The target was lipid A deacylase from Variovorax, with the sequence: MSNALSSPNFSAPWRRSLKAATWLCLGLCLSHAGDTAAQAFAPPDSAFVQAGSSHGTRTLTVGLSWDLPYRWQLGPGELSSYLEASYAYWQIQSADRSGLSHLSQLALVPVLRYRPADGASPWFFETGLGVTATSSVYKTRQKSFSTSFNFSTHLAVGRSFGEQRRHEIALRLEHFSNAGIKHPNPGENFVQIRYARRF

The starting nanobody, numbered sequentially rather than by an antibody scheme, was: QVKLEESGGGLVQAGGSLRLSCAASGRISSIYSMGWFRQTPGKERELVAAIKSTRGRTHYADSVKGRFTISRDNAKSTVYLQMNSLKPEDTAVYYCAAQLAPFSPAYWGPGTQVTVSS

The predicted pose of the binder on its target:
């Protein structure tokens, strides 16, 4: 690994997260605006489908990712980066216990991925910190959020397989909360299984 | 600030070959994608070929597949376009472009003329 350092810009990571949200919105708009130079330069590098569960809430997520050029050596392995954008459908047991409710979520998440053995291992570990927005405030029988904008953080372990490591399966633990911006802020934790296909 | 400089353009007979080079200089930390666009008078710029910094994944316009090859020298932040079996329709100003991040605005070079005579 010869070019380990990120941009010389040492700006705080959370200000970079706002810029990342702007890029997601631009990407979605450009996909609807037709053939542009930005679309030609930014085809996604993988797509994924993911299912998750927490306390009577179930999710189905689809998304795209873009590999970023930032890589580092870390001990015996390689740290790499990518940006992920996703849509999730949440099926929620209603707070009044009369049935099910639902919401839609959009997310934009920069992710760090670690692969042992200088990147040669089929195993990988991930962590990410990003932003999400839901169509309404999340409420369950046991919990009530106070915001439709929330942060996402996650850890994952996964394995690549197939030729050129094009297939990936991962087990994920993801946490959503507003980081105390507004109360109540109980947070929610999901266990998730993801399949990704690299292009 | 990123500056792009193209070289290798010129006049060539149909069926011939040219190799374009584009060197990136300035405040370069990482380049996400580099590529070549071309423009004929009265038309919009169109993508010819692009290469991503990660994994070297390439993309080509249908009109040039099989004839043009894009490649990258990772150590020099330089991208090349090998143009074989040139046709008069390939006559255009060829521009190098670079992005530092997905969906960011591209940096553009000043362009180099390629003219293919029949």
């Amino acid at each position: 690994m010869s070019n380990a350092l990120s941009s010389p810009n040492f700006s705080a990571p959370w200000r970079r997260s706002l810029k990342a949200a702007t890029w997601l919105c631009l990407g979605l708009c450009l996909s609807h605006a037709g053939d542009t130079a930005a679309q030609a330069f930014a085809p996604p590098d993988s797509a994924f489908v993911q299912a998750g569960s927490s306390h009577g809430t179930r999710t189905l997520t689809v998304g795209l990712s873009w590999d970023l050029p930032y890589r580092w050596q870390l001990g015996p392995g390689e740290l790499s980066s990518y940006l992920e954008a996703s849509y999730a459908y949440w099926q929620i047991q209603s707070a009044d216990r009369s049935g099910l409710s639902h919401l839609s979520q959009l997310a934009l998440v920069p992710v760090l991925r670690y692969r042992p053995a200088d990147g040669a291992s089929p195993w990988f570990f991930e962590t990410g910190l990003g932003v999400t927005a839901t169509s309404s405030v999340y409420k369950t029988r046991q919990k009530s959020f106070s915001t439709s904008f929330n942060f996402s953080t996650h850890l994952a372990v996964g394995r690549s397989f197939g030729e050129q490591r094009r297939h990936e399966i991962a087990l994920r633990l993801e946490h959503f909360s507003n980081a105390g911006i507004k109360h109540p802020n109980p947070g929610e934790n999901f266990v998730q299984i993801r399949y990704a296909r690299r292009f | 600030q990123v500056k792009l400089e193209e070289s290798g353009g010129g006049l060539v007979q149909a069926g011939g070959s040219l190799r374009l080079s584009c060197a990136a200089s300035g405040r370069i930390s990482s380049i996400y994608s580099m590529g070549w666009f071309r423009q004929t008078p009265g038309k919009e710029r169109e993508l010819v070929a692009a290469i991503k910094s990660t994994r070297g994944r390439t993309h080509y316009a249908d009109s040039v597949k099989g004839r043009f090859t894009i490649s990258r020298d990772n150590a020099k932040s330089t991208v090349y376009l090998q143009m074989n079996s040139l046709k008069p329709e390939d006559t255009a100003v060829y521009y190098c472009a670079a992005q530092l991040a997905p969906f960011s605005p591209a940096y553009w070079g000043p362009g180099t003329q390629v003219t293919v005579s029949s």

All structures and binding effects described here were computed, and none was measured.

The first trial changed the nanobody's serine 29 to arginine in CDR1 and proline 105 to leucine in CDR3. Neither original residue had a steady contact with the target. The variant ranked level with the incumbent, which at this point was the starting design, and was not kept. The new side chains found no lasting partners either, which probably explained the indifference.

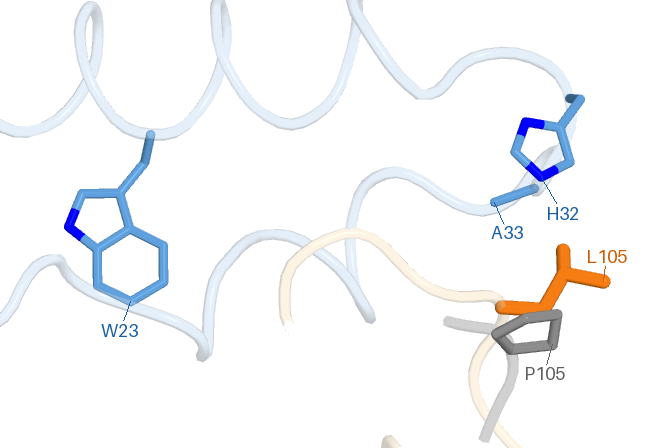
Proline 105 to leucine near the target's Trp23, His32 and Ala33, with the old side chain gray, the new one orange and target residues blue. Dashes in these pictures mark polar contacts in a single prediction; a bond that most other predictions lack is treated as absent in the text.

Trial 2 mutated proline 102 to methionine. This CDR3 proline had packed against the target's Trp66 and Leu68. The design ranked far lower, and no reliable binding pose emerged. Methionine is also hydrophobic, so that property alone was evidently not enough. The proline ring may have supplied both a compact packing surface and a backbone constraint that shaped the loop.

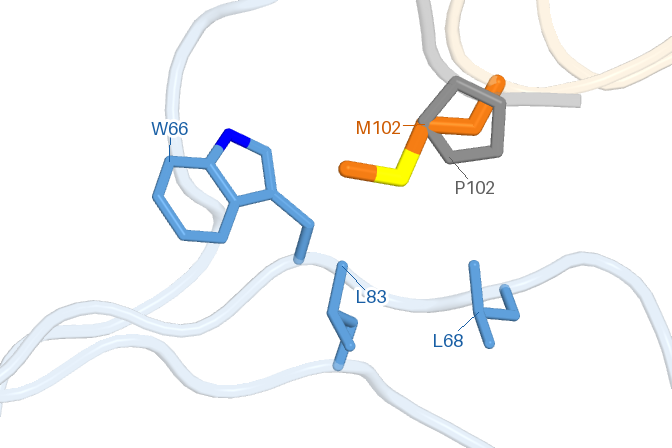
Proline 102 to methionine, with the target's Trp66, Leu68 and Leu83.

Trial 3 took the next residue, which also lay against the target's Trp66, and changed phenylalanine 103 to histidine. Predicted binding was much weaker, and the nanobody could not be placed with confidence. Histidine kept an aromatic ring, but a smaller and more polar one, likely a poor match for this nonpolar surface.

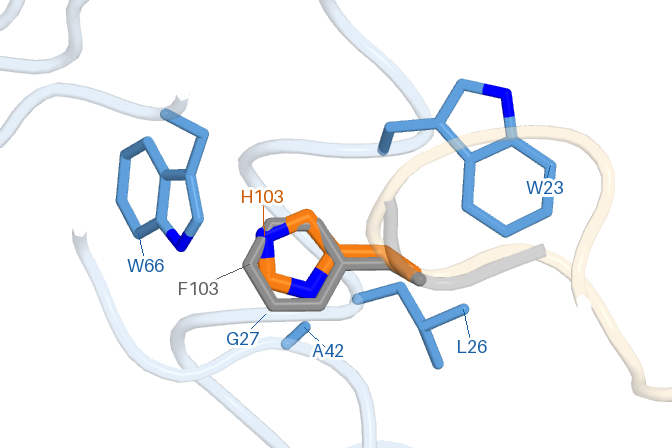
Phenylalanine 103 to histidine, laid onto the incumbent's pose, with target residues including Trp23, Ala42 and Trp66.

Two CDR3 mutations came together in trial 4: glutamine 99 to threonine and proline 102 to arginine. The glutamine had rested on the target's Phe41, and the proline on its Trp66 and Leu68. The pair ranked far below the incumbent and gave no dependable pose. Given trial 2, losing the proline might have been sufficient, and a charge would be expected to suit that patch badly. The threonine's own effect could not be separated out.

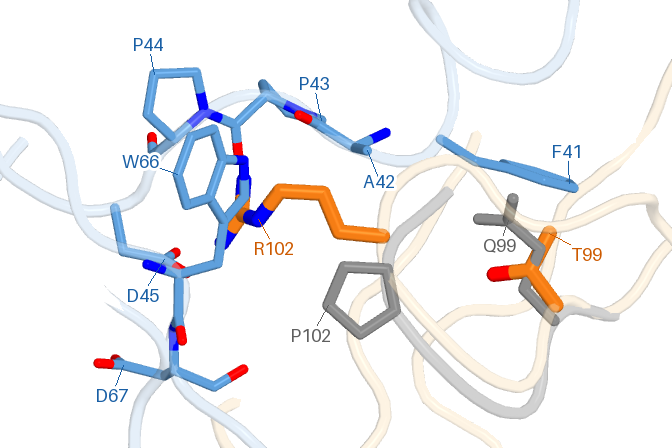
Proline 102 to arginine and glutamine 99 to threonine, laid onto the incumbent's pose, with target residues including Phe41, Asp45 and Trp66.

In trial 5, the mutation of serine 30 to glycine removed a CDR1 side chain that had packed on the target's Pro69. The ranking hardly moved, and the incumbent stayed. Glycine only grazed Pro69 and Tyr70, while the nanobody's Lys52 picked up packing against the target's Ala42. The serine's contact appeared to be dispensable.

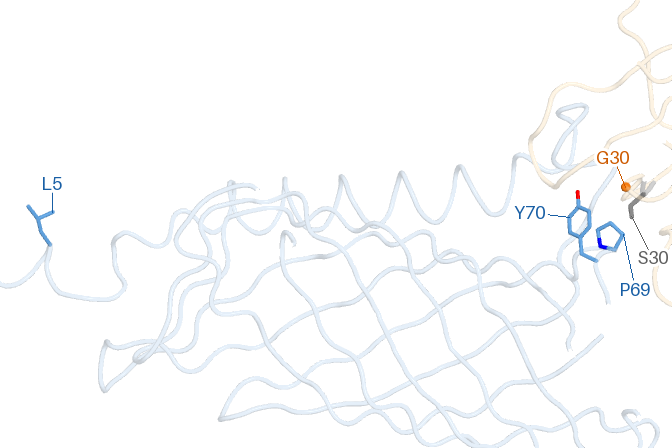
Serine 30 to glycine, with the target's Leu5, Pro69 and Tyr70.

Trial 6 combined serine 29 to glutamate with arginine 55 to tyrosine. The serine had no steady partner, and the CDR2 arginine sat close to a like charge, the target's Arg198. The variant was predicted to bind about as tightly as the incumbent and was set aside. Glu29 brushed the target's Pro69, Tyr55 packed on its Arg71, and the nanobody's Thr54 gained a hydrogen bond to the backbone of the target's Leu68. Removing a possible repulsion and adding contacts looked helpful, and the contacts did not explain why no gain followed.

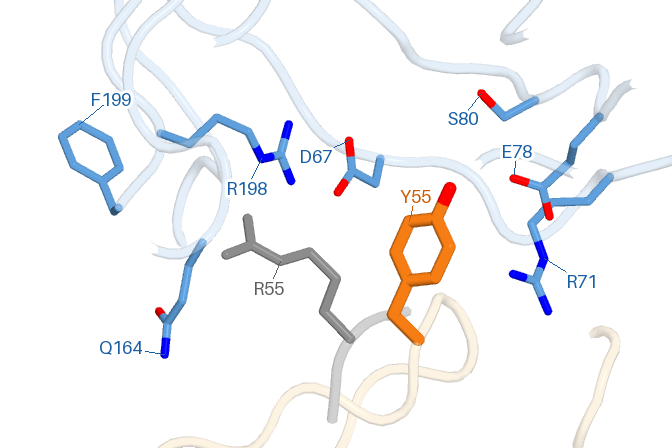
Arginine 55 to tyrosine, with target residues including Asp67, Arg71 and Arg198.

Trial 7 changed threonine 54 to lysine, at a CDR2 position that packed against the target's Asp67. This too ranked about even, so threonine remained. The lysine preserved the packing and formed a salt bridge with Asp67, and the nanobody's Tyr32 gained a hydrogen bond to the target's Asp45. The cost of desolvating the charges and ordering a flexible side chain may have cancelled the benefit.

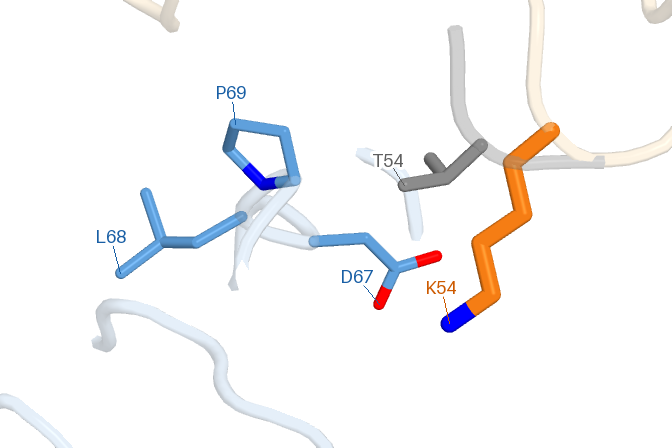
Threonine 54 to lysine, with the target's Asp67, Leu68 and Pro69.

Trial 8 returned to the CDR1 residue resting on the target's Pro69, mutating serine 30 to asparagine. Predicted binding was essentially unchanged, and the mutation was dropped. Asparagine packed on the target's Tyr70 instead. Together with the glycine result, this suggested that little depended on which small or polar residue sat here.

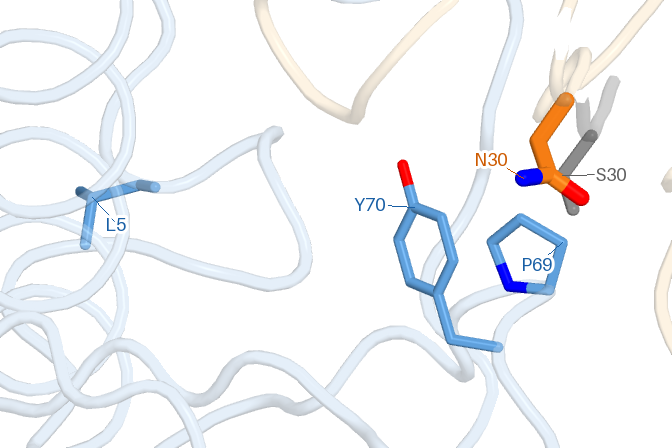
Serine 30 to asparagine, with the target's Leu5, Pro69 and Tyr70.

The mutation in trial 9 was glycine 35 to valine, at a CDR1 position in only glancing contact with the target's Phe41. It ranked neither higher nor lower to any real degree and was not adopted. Valine made no steady contact, and the nanobody's Ala50 lost its packing on Phe41. The added bulk seemed to be tolerated without improving the fit around the ring.

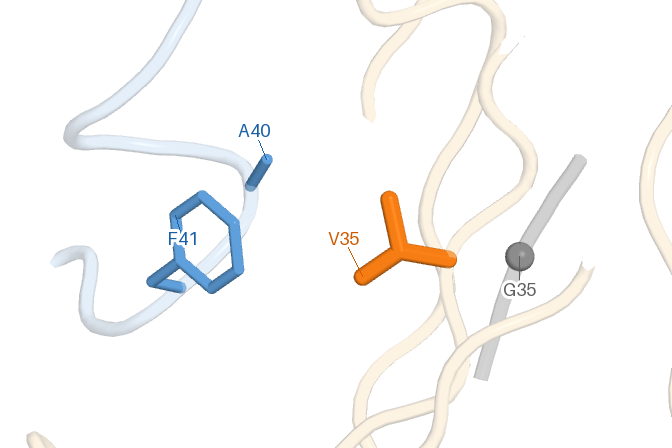
Glycine 35 to valine, with the target's Ala40 and Phe41.

Trial 10 changed serine 33 to isoleucine in CDR1, where the serine had packed directly on the target's Phe41. The design ranked lower, with no trustworthy pose to inspect. Phe41 was also surrounded by the nanobody's Phe37, Ala50, Ala97 and Gln99, so a large branched side chain plausibly took up space that the ring needed.

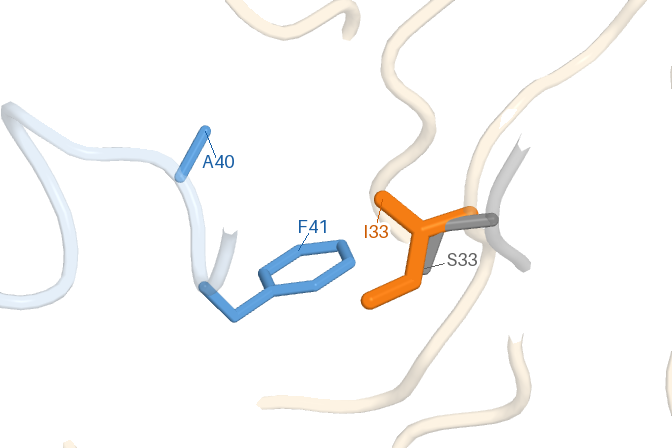
Serine 33 to isoleucine, with the target's Ala40 and Phe41.

Trial 11 altered the same contact with the target's Phe41, this time from serine 33 to alanine. The variant was predicted to bind more tightly and became the incumbent. Alanine packed on Phe41 just as serine had. The likely advantage was that it removed a hydroxyl, which is costly to bury against an aromatic ring, without adding isoleucine's bulk.

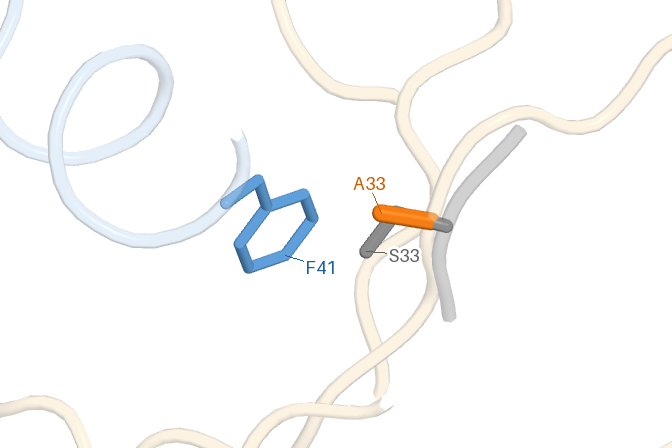
Serine 33 to alanine, with the target's Phe41.

Trial 12, made on the Ala33 design, mutated threonine 54 to valine. The threonine had been packing on the target's Asp67. A higher ranking followed, and Val54 was carried forward. Valine retained that contact and also packed on the target's Leu68. It has nearly the shape of threonine, with a methyl in place of the hydroxyl, so nonpolar packing seemed to be worth more here than the salt bridge that lysine had offered.

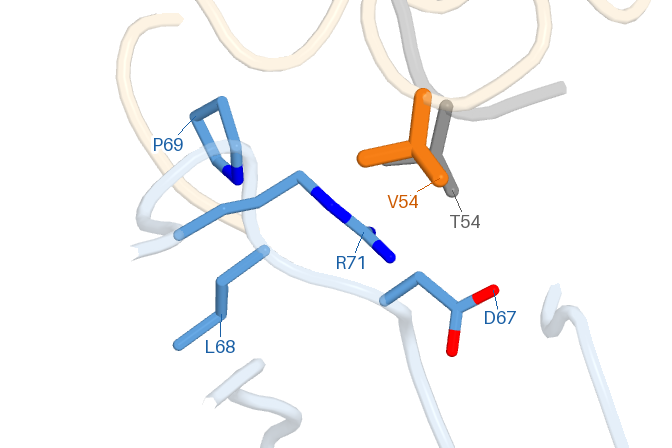
Threonine 54 to valine, with the target's Asp67, Leu68, Pro69 and Arg71.

Trial 13 paired phenylalanine 103 to tryptophan with proline 105 to tyrosine, both in CDR3. In the incumbent, Phe103 lay against the target's Trp66 and Leu83, and Pro105 had no steady contact. This design was predicted to bind more weakly and was discarded. Trp103 still met Trp66 but exchanged Leu83 for the target's Ala85 and Leu108, while Tyr105 just skimmed its Ala38. The larger ring may have fitted less well, although the tyrosine could also have been responsible.

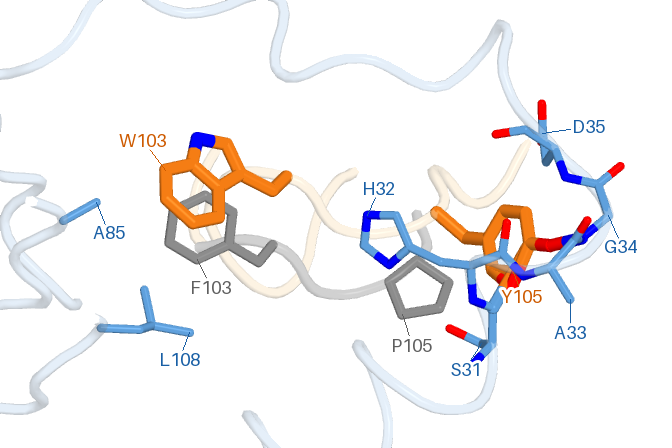
Phenylalanine 103 to tryptophan and proline 105 to tyrosine, with target residues including His32, Ala33, Ala85 and Leu108.

Trial 14 brought together serine 29 to aspartate in CDR1 and alanine 101 to valine in CDR3. The serine by now lightly touched the target's Pro69, and the alanine had no steady partner. The pair ranked higher, and both mutations entered the incumbent. Their own contacts were marginal, Asp29 with the target's Pro69 and Val101 with its Tyr70.

More changed elsewhere. The nanobody's Tyr32 gained a hydrogen bond to the backbone of the target's Ala42, and its Ser53 began packing on Pro69. Its Lys52 shifted its packing from the target's Pro43 to Ala42, and its Arg57 lost a hydrogen bond to the backbone of the target's Pro44. The gain may have come from the loops settling differently, and neither mutation could be credited alone.

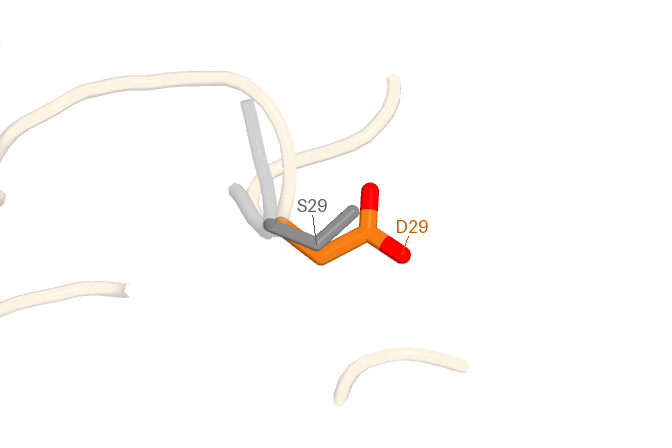
Serine 29 to aspartate, with no target residue close enough to be drawn.

Trial 15 changed serine 104 to alanine, at a CDR3 position without a steady target contact. The result ranked alongside the incumbent and did not replace it. Alanine made only a faint contact with the target's Ala37. Unlike at position 33, there was probably too little burial for the loss of a hydroxyl to matter.

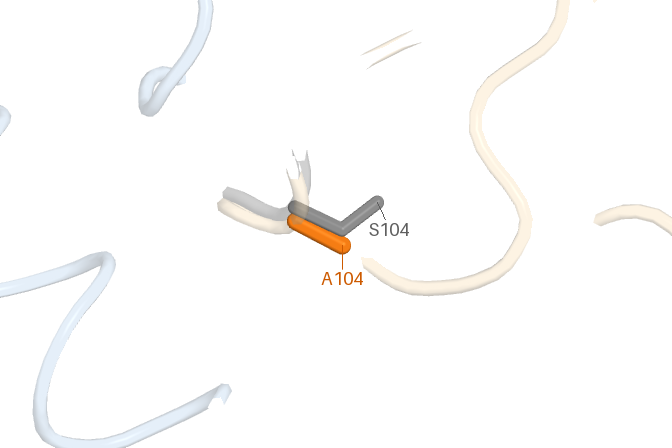
Serine 104 to alanine, with no target residue near enough to be shown.

In trial 16, the mutation of arginine 57 to lysine altered a CDR2 residue that formed a salt bridge with the target's Asp45. Predicted binding stayed about the same, and arginine was retained. Lysine maintained the salt bridge, although the nanobody's Phe103 lost its packing on the target's Leu83. Either positive side chain appeared able to serve.

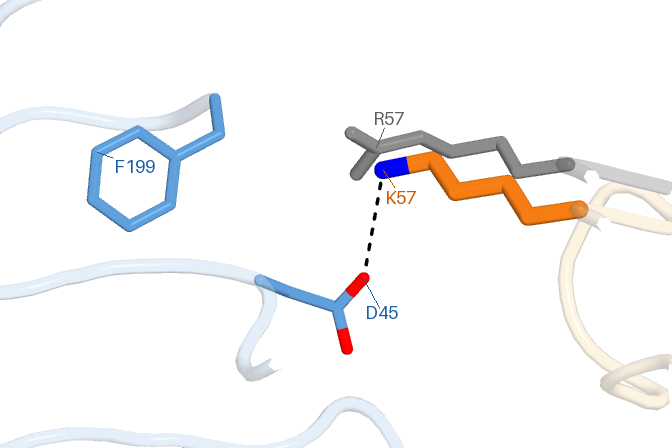
Arginine 57 to lysine, with the target's Asp45 and Phe199.

The best design overall came from trial 14 and carried serine 29 to aspartate, serine 33 to alanine, threonine 54 to valine and alanine 101 to valine. It ranked far higher than the start, and its interface was predicted with moderate confidence.

Its sequence was: QVKLEESGGGLVQAGGSLRLSCAASGRIDSIYAMGWFRQTPGKERELVAAIKSVRGRTHYADSVKGRFTISRDNAKSTVYLQMNSLKPEDTAVYYCAAQLVPFSPAYWGPGTQVTVSS

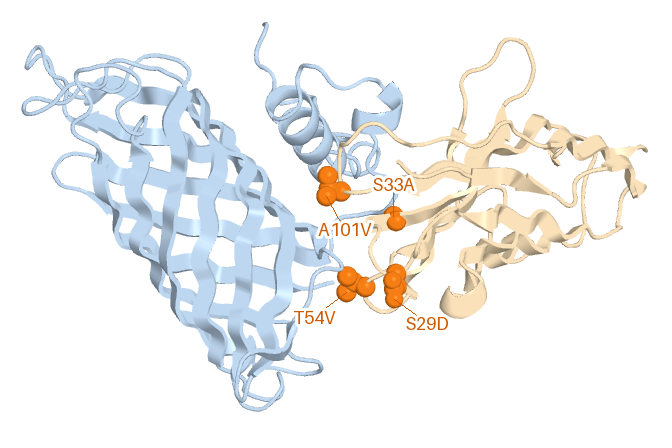
The whole final complex, with the target pale blue, the nanobody pale orange and the side chains that differ from the start as orange spheres.

Against this target, the predictions favored close nonpolar packing in three places. The target's Phe41 was enclosed by the nanobody's Ala33, Phe37, Ala50, Ala97, Gln99 and Ala106, with position 33 best kept small and nonpolar. The target's Trp66, Leu68 and Leu83 were covered by CDR3, where Pro102 and Phe103 outranked every variant that replaced them. The target's stretch from Asp67 to Pro69 suited a compact hydrophobic valine at nanobody position 54.

Polar contacts completed the modelled interface. The nanobody's Lys52 and a positive residue at position 57 paired with the target's Asp45, while its Gln99, Tyr32 and Lys52 hydrogen-bonded to the target backbone at Phe41, Ala42 and Pro43, respectively. Asp29 and Val101 were favored as a pair, and the substitutions tried at positions 30, 35 and 104 made little difference. The predictions argued against bulk at position 33, against replacing Pro102, against a polar ring at position 103, and against enlarging positions 103 and 105 together.